# Designing a minibinder for a Leuconostoc hydrolase

The target is an SGNH/GDSL hydrolase family protein from Leuconostoc, possibly a single domain of it. Its binding site combines a hydrophobic helical face near the N-terminus with neighboring strands, loops and helices that mix charged, polar and nonpolar side chains.

Target sequence: MLGRLKYWLHQIMSQFKARHLSQRLLDSDSVSLAILRHSALKNVSRIGIIGDSVAFGLKAEFNFGQYIQKATGAMIENLAVSGAHLSDNGFTSIYQQAHRLQPADLFILQGTDDDWLANIPLGDGNASRQTYIGAFYQTIAYLQRLNPKAMILVVTPTYQTAMRGTRVRRTERTLNTLGLDLHVYVRAQLKACQALGVPVVNLMQTRLFDPSKPQFRAQFMRDGLHPNGTGHRRIAKLIANTYNKTVNLNKKVQVD

Starting minibinder, 89 residues: MSEEIEELELTFEEIEEYINAFIELKDHGQNLLIPDEVYEEAKRLRGKGDPKLVSVFARIVEGKVSGEFEMTAEYDEKTGILRIRVVRR

This is the structural model for those sequences.
């Protein structure tokens, strides 16, 4: 298959070819943009985004970063790369993406299911950056040092239905060679977020985001893995809601 | 010694296409690890056929390479082919 740098360049060209459609669709979405424009995100000047194909917006008309930028005017630095692991396996990893971010007021870490697919050990908060949770802790720690006043917000992986024609080849319940499914990785990430006090958008919840359902996929997904523009808009709204809730919670603590 | 992990070959025409894509995507909110000075230079050189654009492209791609890796870039003006290699330090 293509090398990681070649794959990145291919993705850049694909997004470039779709750019005019992306702009037209964003310009036409006035009601939903107004809702975000009046959220607490209006007060954020710079957002740094790291992640995988979802944050990149692979196969989408626009990604959730573009939607937030259109709504609020925030400057977006989106370093996401399709296929990126969280664990430090090279220059495209989410761990390494974090080390290239400029300081920001909000950091969004999205993902990832790619470590599960690559049989990367789960690890814990004391494990090396070659494990999923070890890399997660070290990435969060780095972002905290990059700007101690910034909010860090996590967006988890979600349900997936990998198809070949009409046949399902893989779901979030598929076991990797370590005998683990994607739920195990997401639960560990959620526990880490709780331990670190990091707000999280949990996309592994059927009430909020359920790509396991055909009707949801028809409306919000490009395929069984990647959200379309409408799906990215929903993710942006969920980010805004979590941001608002976290800001309100922090305000109450400061007053008290 | 260093371990090679990836090699690319690009024509000048392909480099021009990527440069235009980087500029347009950055203008639409995608930050592709393009320092402002490199971005401004890319805009000045876009569409002029200037081989200096090759070094601008190499700097943009180098920004995607982490500190654990080293990138080398060699441009042969006779063939118009840029060769990029990425190795572990």

None of these binders has been made or assayed, so all structures and binding effects are predictions. Each variant is built from, and compared with, the best design so far, called the parent sequence.

## 1. Binder positions 25 and 30

Could L25->I + Q30->T cost the binder some of its grip? Yes, the predicted grip loosens, and the parent sequence stays.

Binder L25, in helix 1, rests against target I12, Q15 and F16, while loop residue Q30 hydrogen-bonds to target Q15 and N63. Isoleucine branches nearer the backbone and threonine has less reach, so either might spoil the fit. The variant cannot be placed reliably on the target, leaving its contacts unknown.

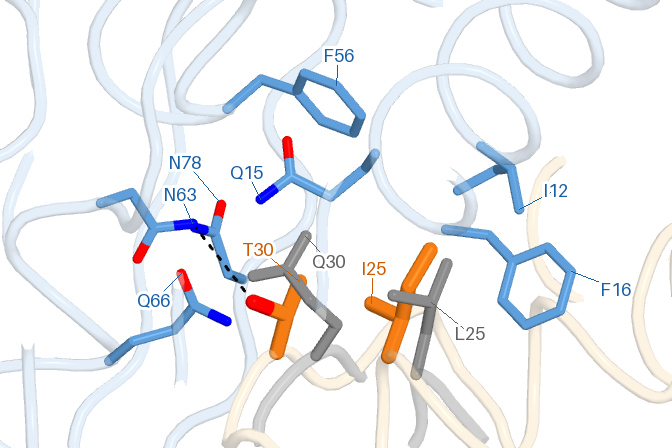
L25->I + Q30->T near target I12, Q15, F16 and N63, with old side chains gray, new ones orange and target residues blue. Throughout, dashed lines are the polar contacts of just the one model drawn; the text goes by what most predictions agree on, which may be fewer bonds.

## 2. Binder positions 31, 68 and 69

Does N31->D + E68->Y + F69->W cost us anything? Yes, predicted binding falls, so the mutations are dropped.

In the binder's loops, N31 lies against target E77 and E68 has no steady partner. Binder F69, in strand 2, meets target F91. Aspartate might repel E77, or tryptophan might crowd F91, but no dependable model of the complex emerges to tell us.

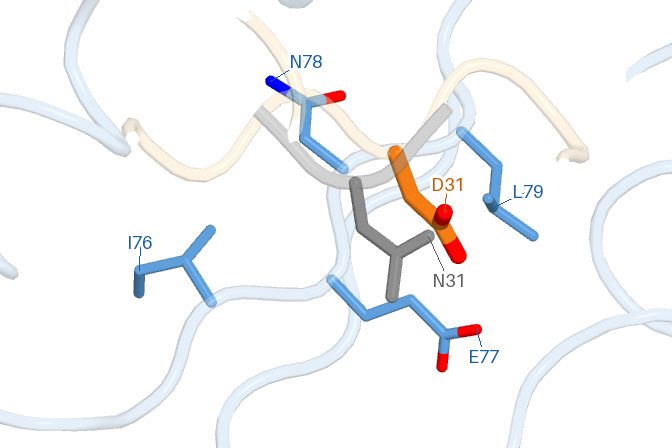
N31->D near target I76, E77, N78 and L79.

## 3. Binder positions 7 and 25

How does E7->W + L25->Y stack up against the parent sequence? It falls behind in predicted binding and is set aside.

Binder E7, in strand 1, has no lasting target contact to lose. Tyrosine may be too bulky for leucine's place beside target I12, Q15 and F16, though the variant's placement is uncertain and the tryptophan could also be responsible.

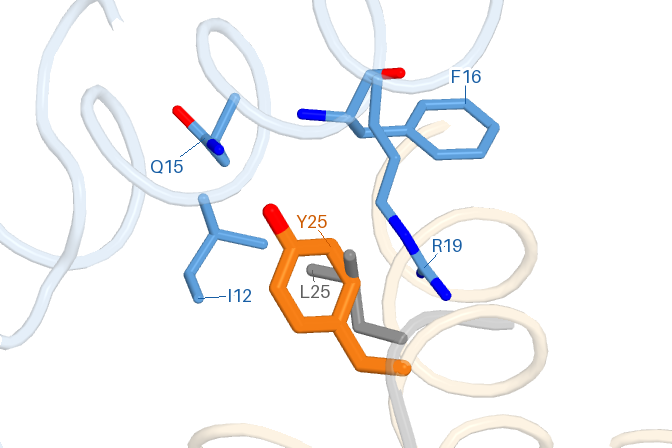
L25->Y near target I12, Q15, F16 and R19.

## 4. Binder positions 22 and 33

Is F22->H + L33->E an upgrade? No, it is a predicted downgrade, and neither mutation is kept.

Binder F22, in helix 1, sits against target W8 and I12, and loop residue L33 against target L79 and R100. Both replacements are more polar and plausibly give up hydrophobic packing, although their contacts cannot be modelled with confidence.

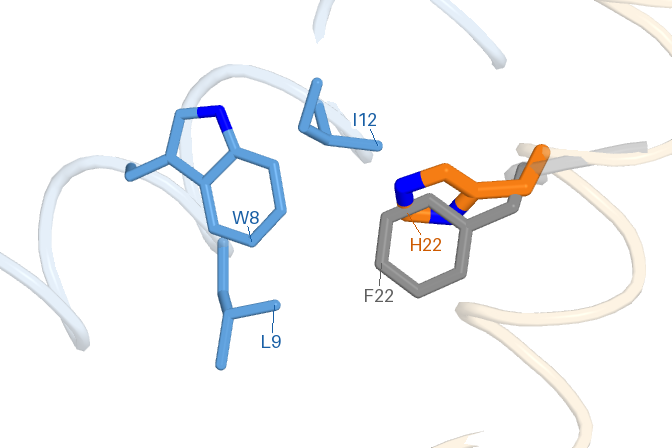
F22->H near target W8, L9 and I12, with the variant overlaid on the earlier design's pose.

## 5. Binder positions 26 and 64

What does K26->R + K64->R do to binding? It enhances predicted binding, and this variant becomes the parent sequence.

Binder position 26, in helix 1, has no steady contact before or after. In helix 3, R64 keeps lysine's contact with target W8, also leans on target R100, and hydrogen-bonds to it through its own backbone. This points to position 64, though the mutations are not tried separately.

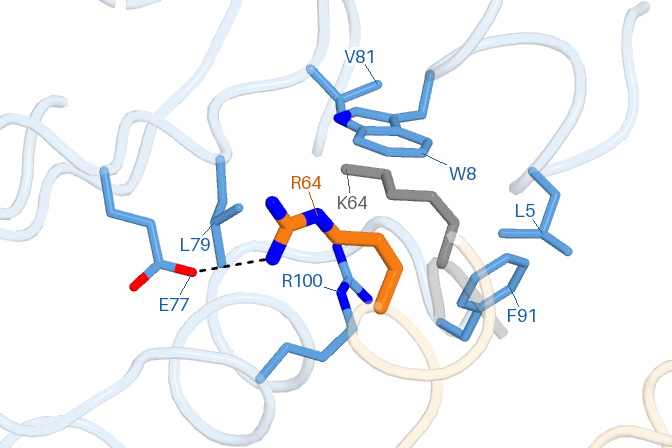
K64->R near target W8, F91 and R100.

## 6. Binder positions 64 and 66

Is R64->I + S66->R worse at binding? No, it is predicted to be comparable, so the parent sequence stands.

Binder I64 retains target W8 but loses the contacts with target R100. In the adjoining loop, R66 only grazes R100, where serine sits against it. These losses do not explain the level outcome, which suggests some tolerance at position 64.

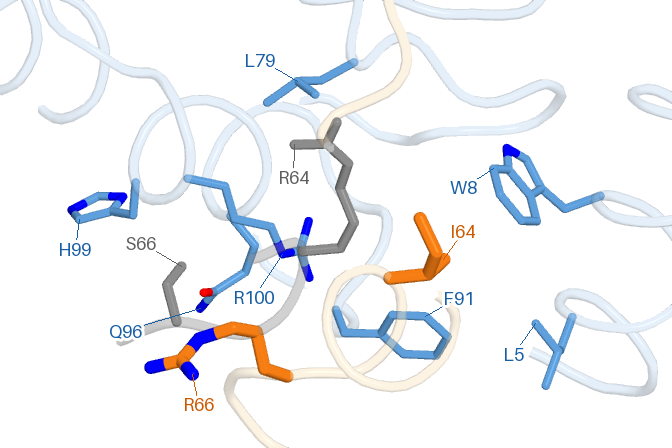
R64->I + S66->R near target W8, F91 and R100.

## 7. Binder position 24

Could E24->L weaken the binder's hold? Yes, the modelled hold loosens, and glutamate stays.

Binder E24, in helix 1, lies against target F16. Leucine seems a natural partner for that ring, yet the variant finds no convincing bound arrangement. Hydrophobicity alone is apparently not enough here, and a polar tip may matter.

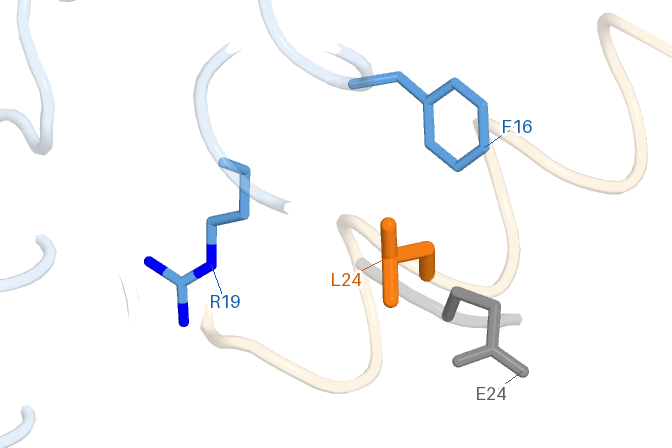
E24->L beside target F16 and R19.

## 8. Binder positions 21 and 86

Does A21->L + V86->T carry a cost? Yes, predicted binding drops sharply, and the pair is discarded.

Binder A21, in helix 1, tucks against target F16, while V86, in strand 3, just brushes target L5. Leucine may overfill a tight space, or threonine may unsettle the strand. Without a trustworthy complex, both ideas remain guesses.

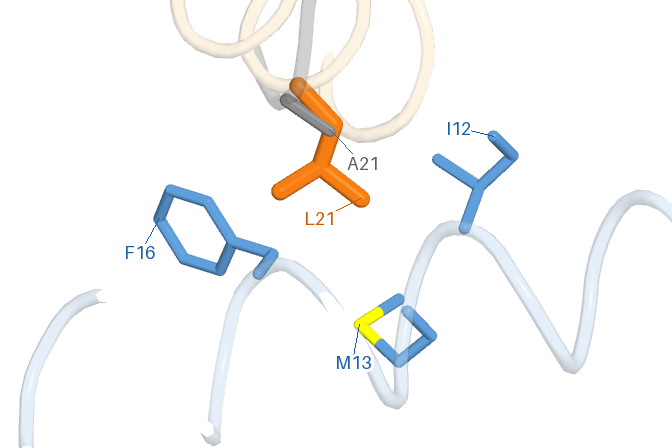
A21->L beside target I12, M13 and F16.

## 9. Binder positions 63 and 64

How does G63->E + R64->E compare with the parent sequence? It lands far behind in predicted binding and is dropped.

In binder helix 3, G63 skims target R100, and R64 engages target W8 and R100. Glutamates might seem suited to a nearby arginine, but target E77 is also in this region and could repel them. The variant's placement is too uncertain to confirm that.

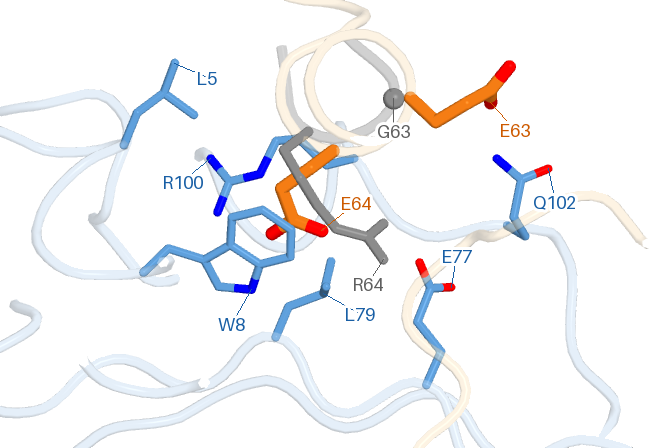
G63->E + R64->E near target W8, E77 and R100, with the variant overlaid on the earlier design's pose.

## 10. Binder position 33

Is L33->Y a step up? Yes, predicted binding improves, and tyrosine joins the parent sequence.

Leucine in this binder loop now rests on target E77 and Q102, whereas tyrosine lightly touches target W8, N78 and L79. Elsewhere, binder L32 and S66 gain backbone-to-backbone hydrogen bonds with target N78 and F91, respectively, and binder D36 forms a salt bridge with target R46.

Binder E68 also moves away from the like-charged target D88. The benefit probably comes from this wider resettling, even though binder L25 loses target I12 and binder R64 loses its hydrogen bond to target R100.

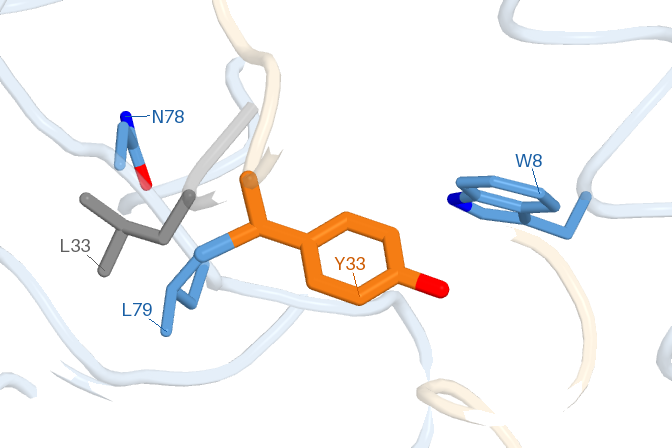
L33->Y near target W8, N78 and L79, with the old binder overlaid on the new pose.

## 11. Binder positions 32, 63 and 66

What is the consequence of L32->V + G63->R + S66->G? Computed binding strengthens, and all three mutations carry forward.

Where glycine only skims target R100, binder R63 lies against it, hydrogen-bonds with it and forms a salt bridge to target E77. Binder L25 regains target I12, and binder R26 meets target M75. These gains seem to outweigh the hydrogen bonds lost in the loops, from position 32 to target N78 and from position 66 to target F91 and S93.

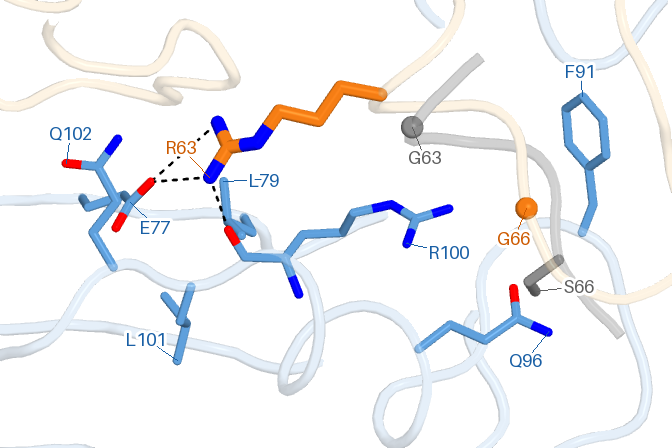
G63->R + S66->G near target E77, F91 and R100.

## 12. Binder positions 22 and 31

Is F22->W + N31->P worse at binding? Yes, it is predicted to be worse and is not kept.

Binder W22 holds target W8 and I12 and adds L9. Proline stays near target Q15, F56 and N78 but cannot make asparagine's side-chain hydrogen bonds to them. Farther off, binder R63 loses its salt bridge and binder R26 leaves target M75, so the cost may extend beyond the mutated sites.

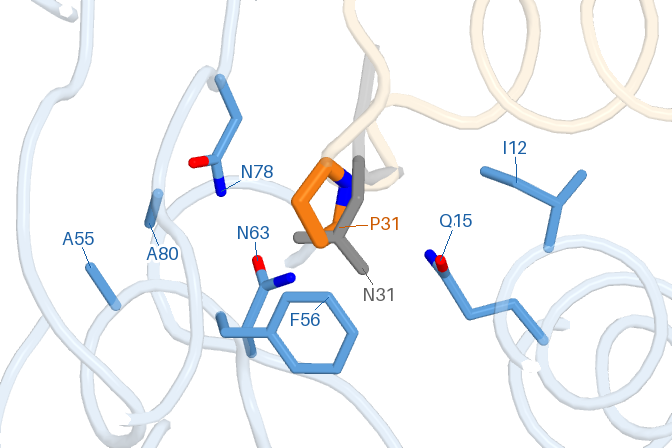
N31->P near target Q15, F56 and N78.

## 13. Binder positions 6, 21 and 63

Could E6->F + A21->L + R63->K loosen the grip? Yes, the predicted grip weakens greatly, and the parent sequence stays.

Binder E6, in strand 1, hydrogen-bonds to the backbone of target R4, L5 and K6, as suits a carboxylate capping the start of a helix. Phenylalanine cannot do this and makes no steady contact. Binder K63 lacks arginine's salt bridge to target E77. Binder L21 touches target I12 and M13 as well as F16, but more contact need not mean a better fit.

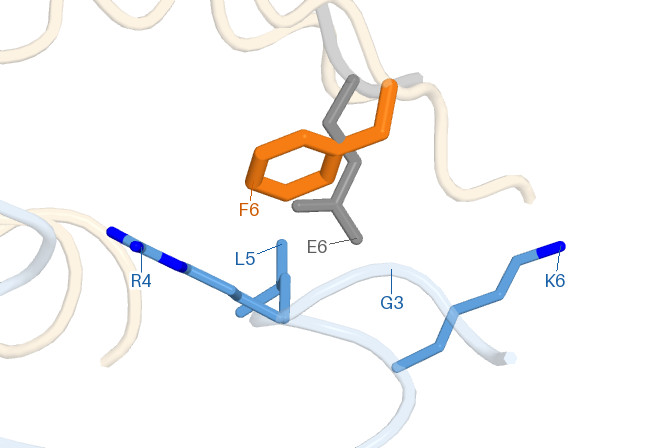
E6->F near target G3, R4, L5 and K6.

## 14. Binder positions 24 and 61

Does E24->Y + V61->I cost us any binding? No, it brings a predicted gain and becomes the parent sequence.

Binder Y24 keeps target F16, adds packing against R19 and hydrogen-bonds to Q23, although binder L25 loses target Q15 and F16. A ring with a polar tip may supply what leucine lacks at position 24. In helix 3, binder I61 meets target L5 as valine does and may also contribute. Binder R64 and E68 gain hydrogen bonds to target T92 and Q96, respectively.

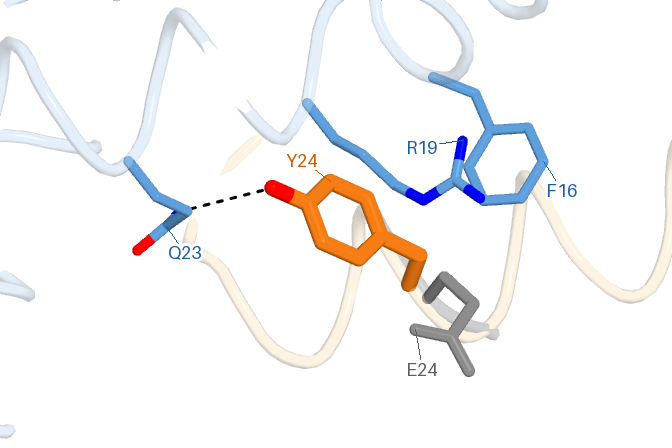
E24->Y beside target F16, R19 and Q23.

## 15. Binder positions 6, 32 and 66

Where does E6->G + V32->A + G66->V stand against the parent sequence? It is far behind in predicted binding and is discarded.

Binder G6 merely brushes target L2, abandoning the helix cap. Binder A32 trades a backbone hydrogen bond with target N78 for contact with I12, and binder Y33 loses its packing on target W8 and its hydrogen bond to L79. Binder V66 gains target F91, apparently too little to compensate.

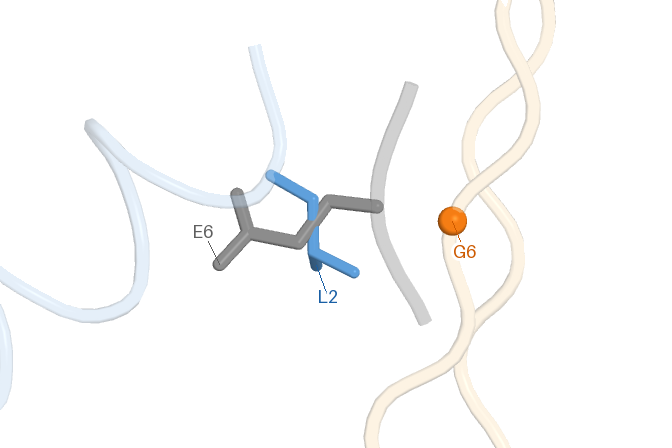
E6->G near target L2, with the old binder overlaid on the new pose.

## The resulting design and its lessons

Variant 14 is the best overall, with far better predicted binding than the start. It carries E24->Y + K26->R + L32->V + L33->Y + V61->I + G63->R + K64->R + S66->G.

Final sequence: MSEEIEELELTFEEIEEYINAFIYLRDHGQNVYIPDEVYEEAKRLRGKGDPKLVSVFARIIERRVGGEFEMTAEYDEKTGILRIRVVRR

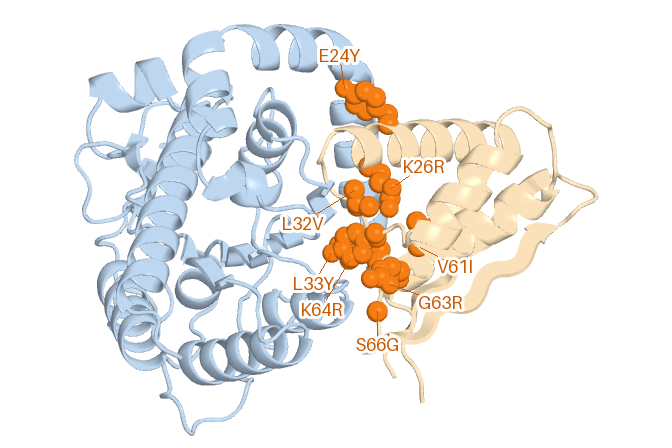
The final complex, with the target pale blue, the binder pale orange and side chains that differ from the start as orange spheres.

The predictions favor covering the target's hydrophobic helix with binder L8, Y18, F22, L25 and I61, alongside a small A21 and a polar-tipped aromatic at 24. They also favor glutamate at binder position 6 to cap that helix.

Across the rest of the site, they favor a hydrogen-bonding binder N31, a backbone at 32 that pairs with target N78, tyrosine at 33 near target W8 and L79, and an acidic D36 facing target R46. Arginines at binder positions 63 and 64 suit the region around target R100.

The predictions discourage removing binder E6, placing leucine at 21 or 24, and introducing an acidic pair at 63 and 64. Only L33->Y and E24->L are tried alone, so the other preferences are inferences from combined mutations and modelled contacts.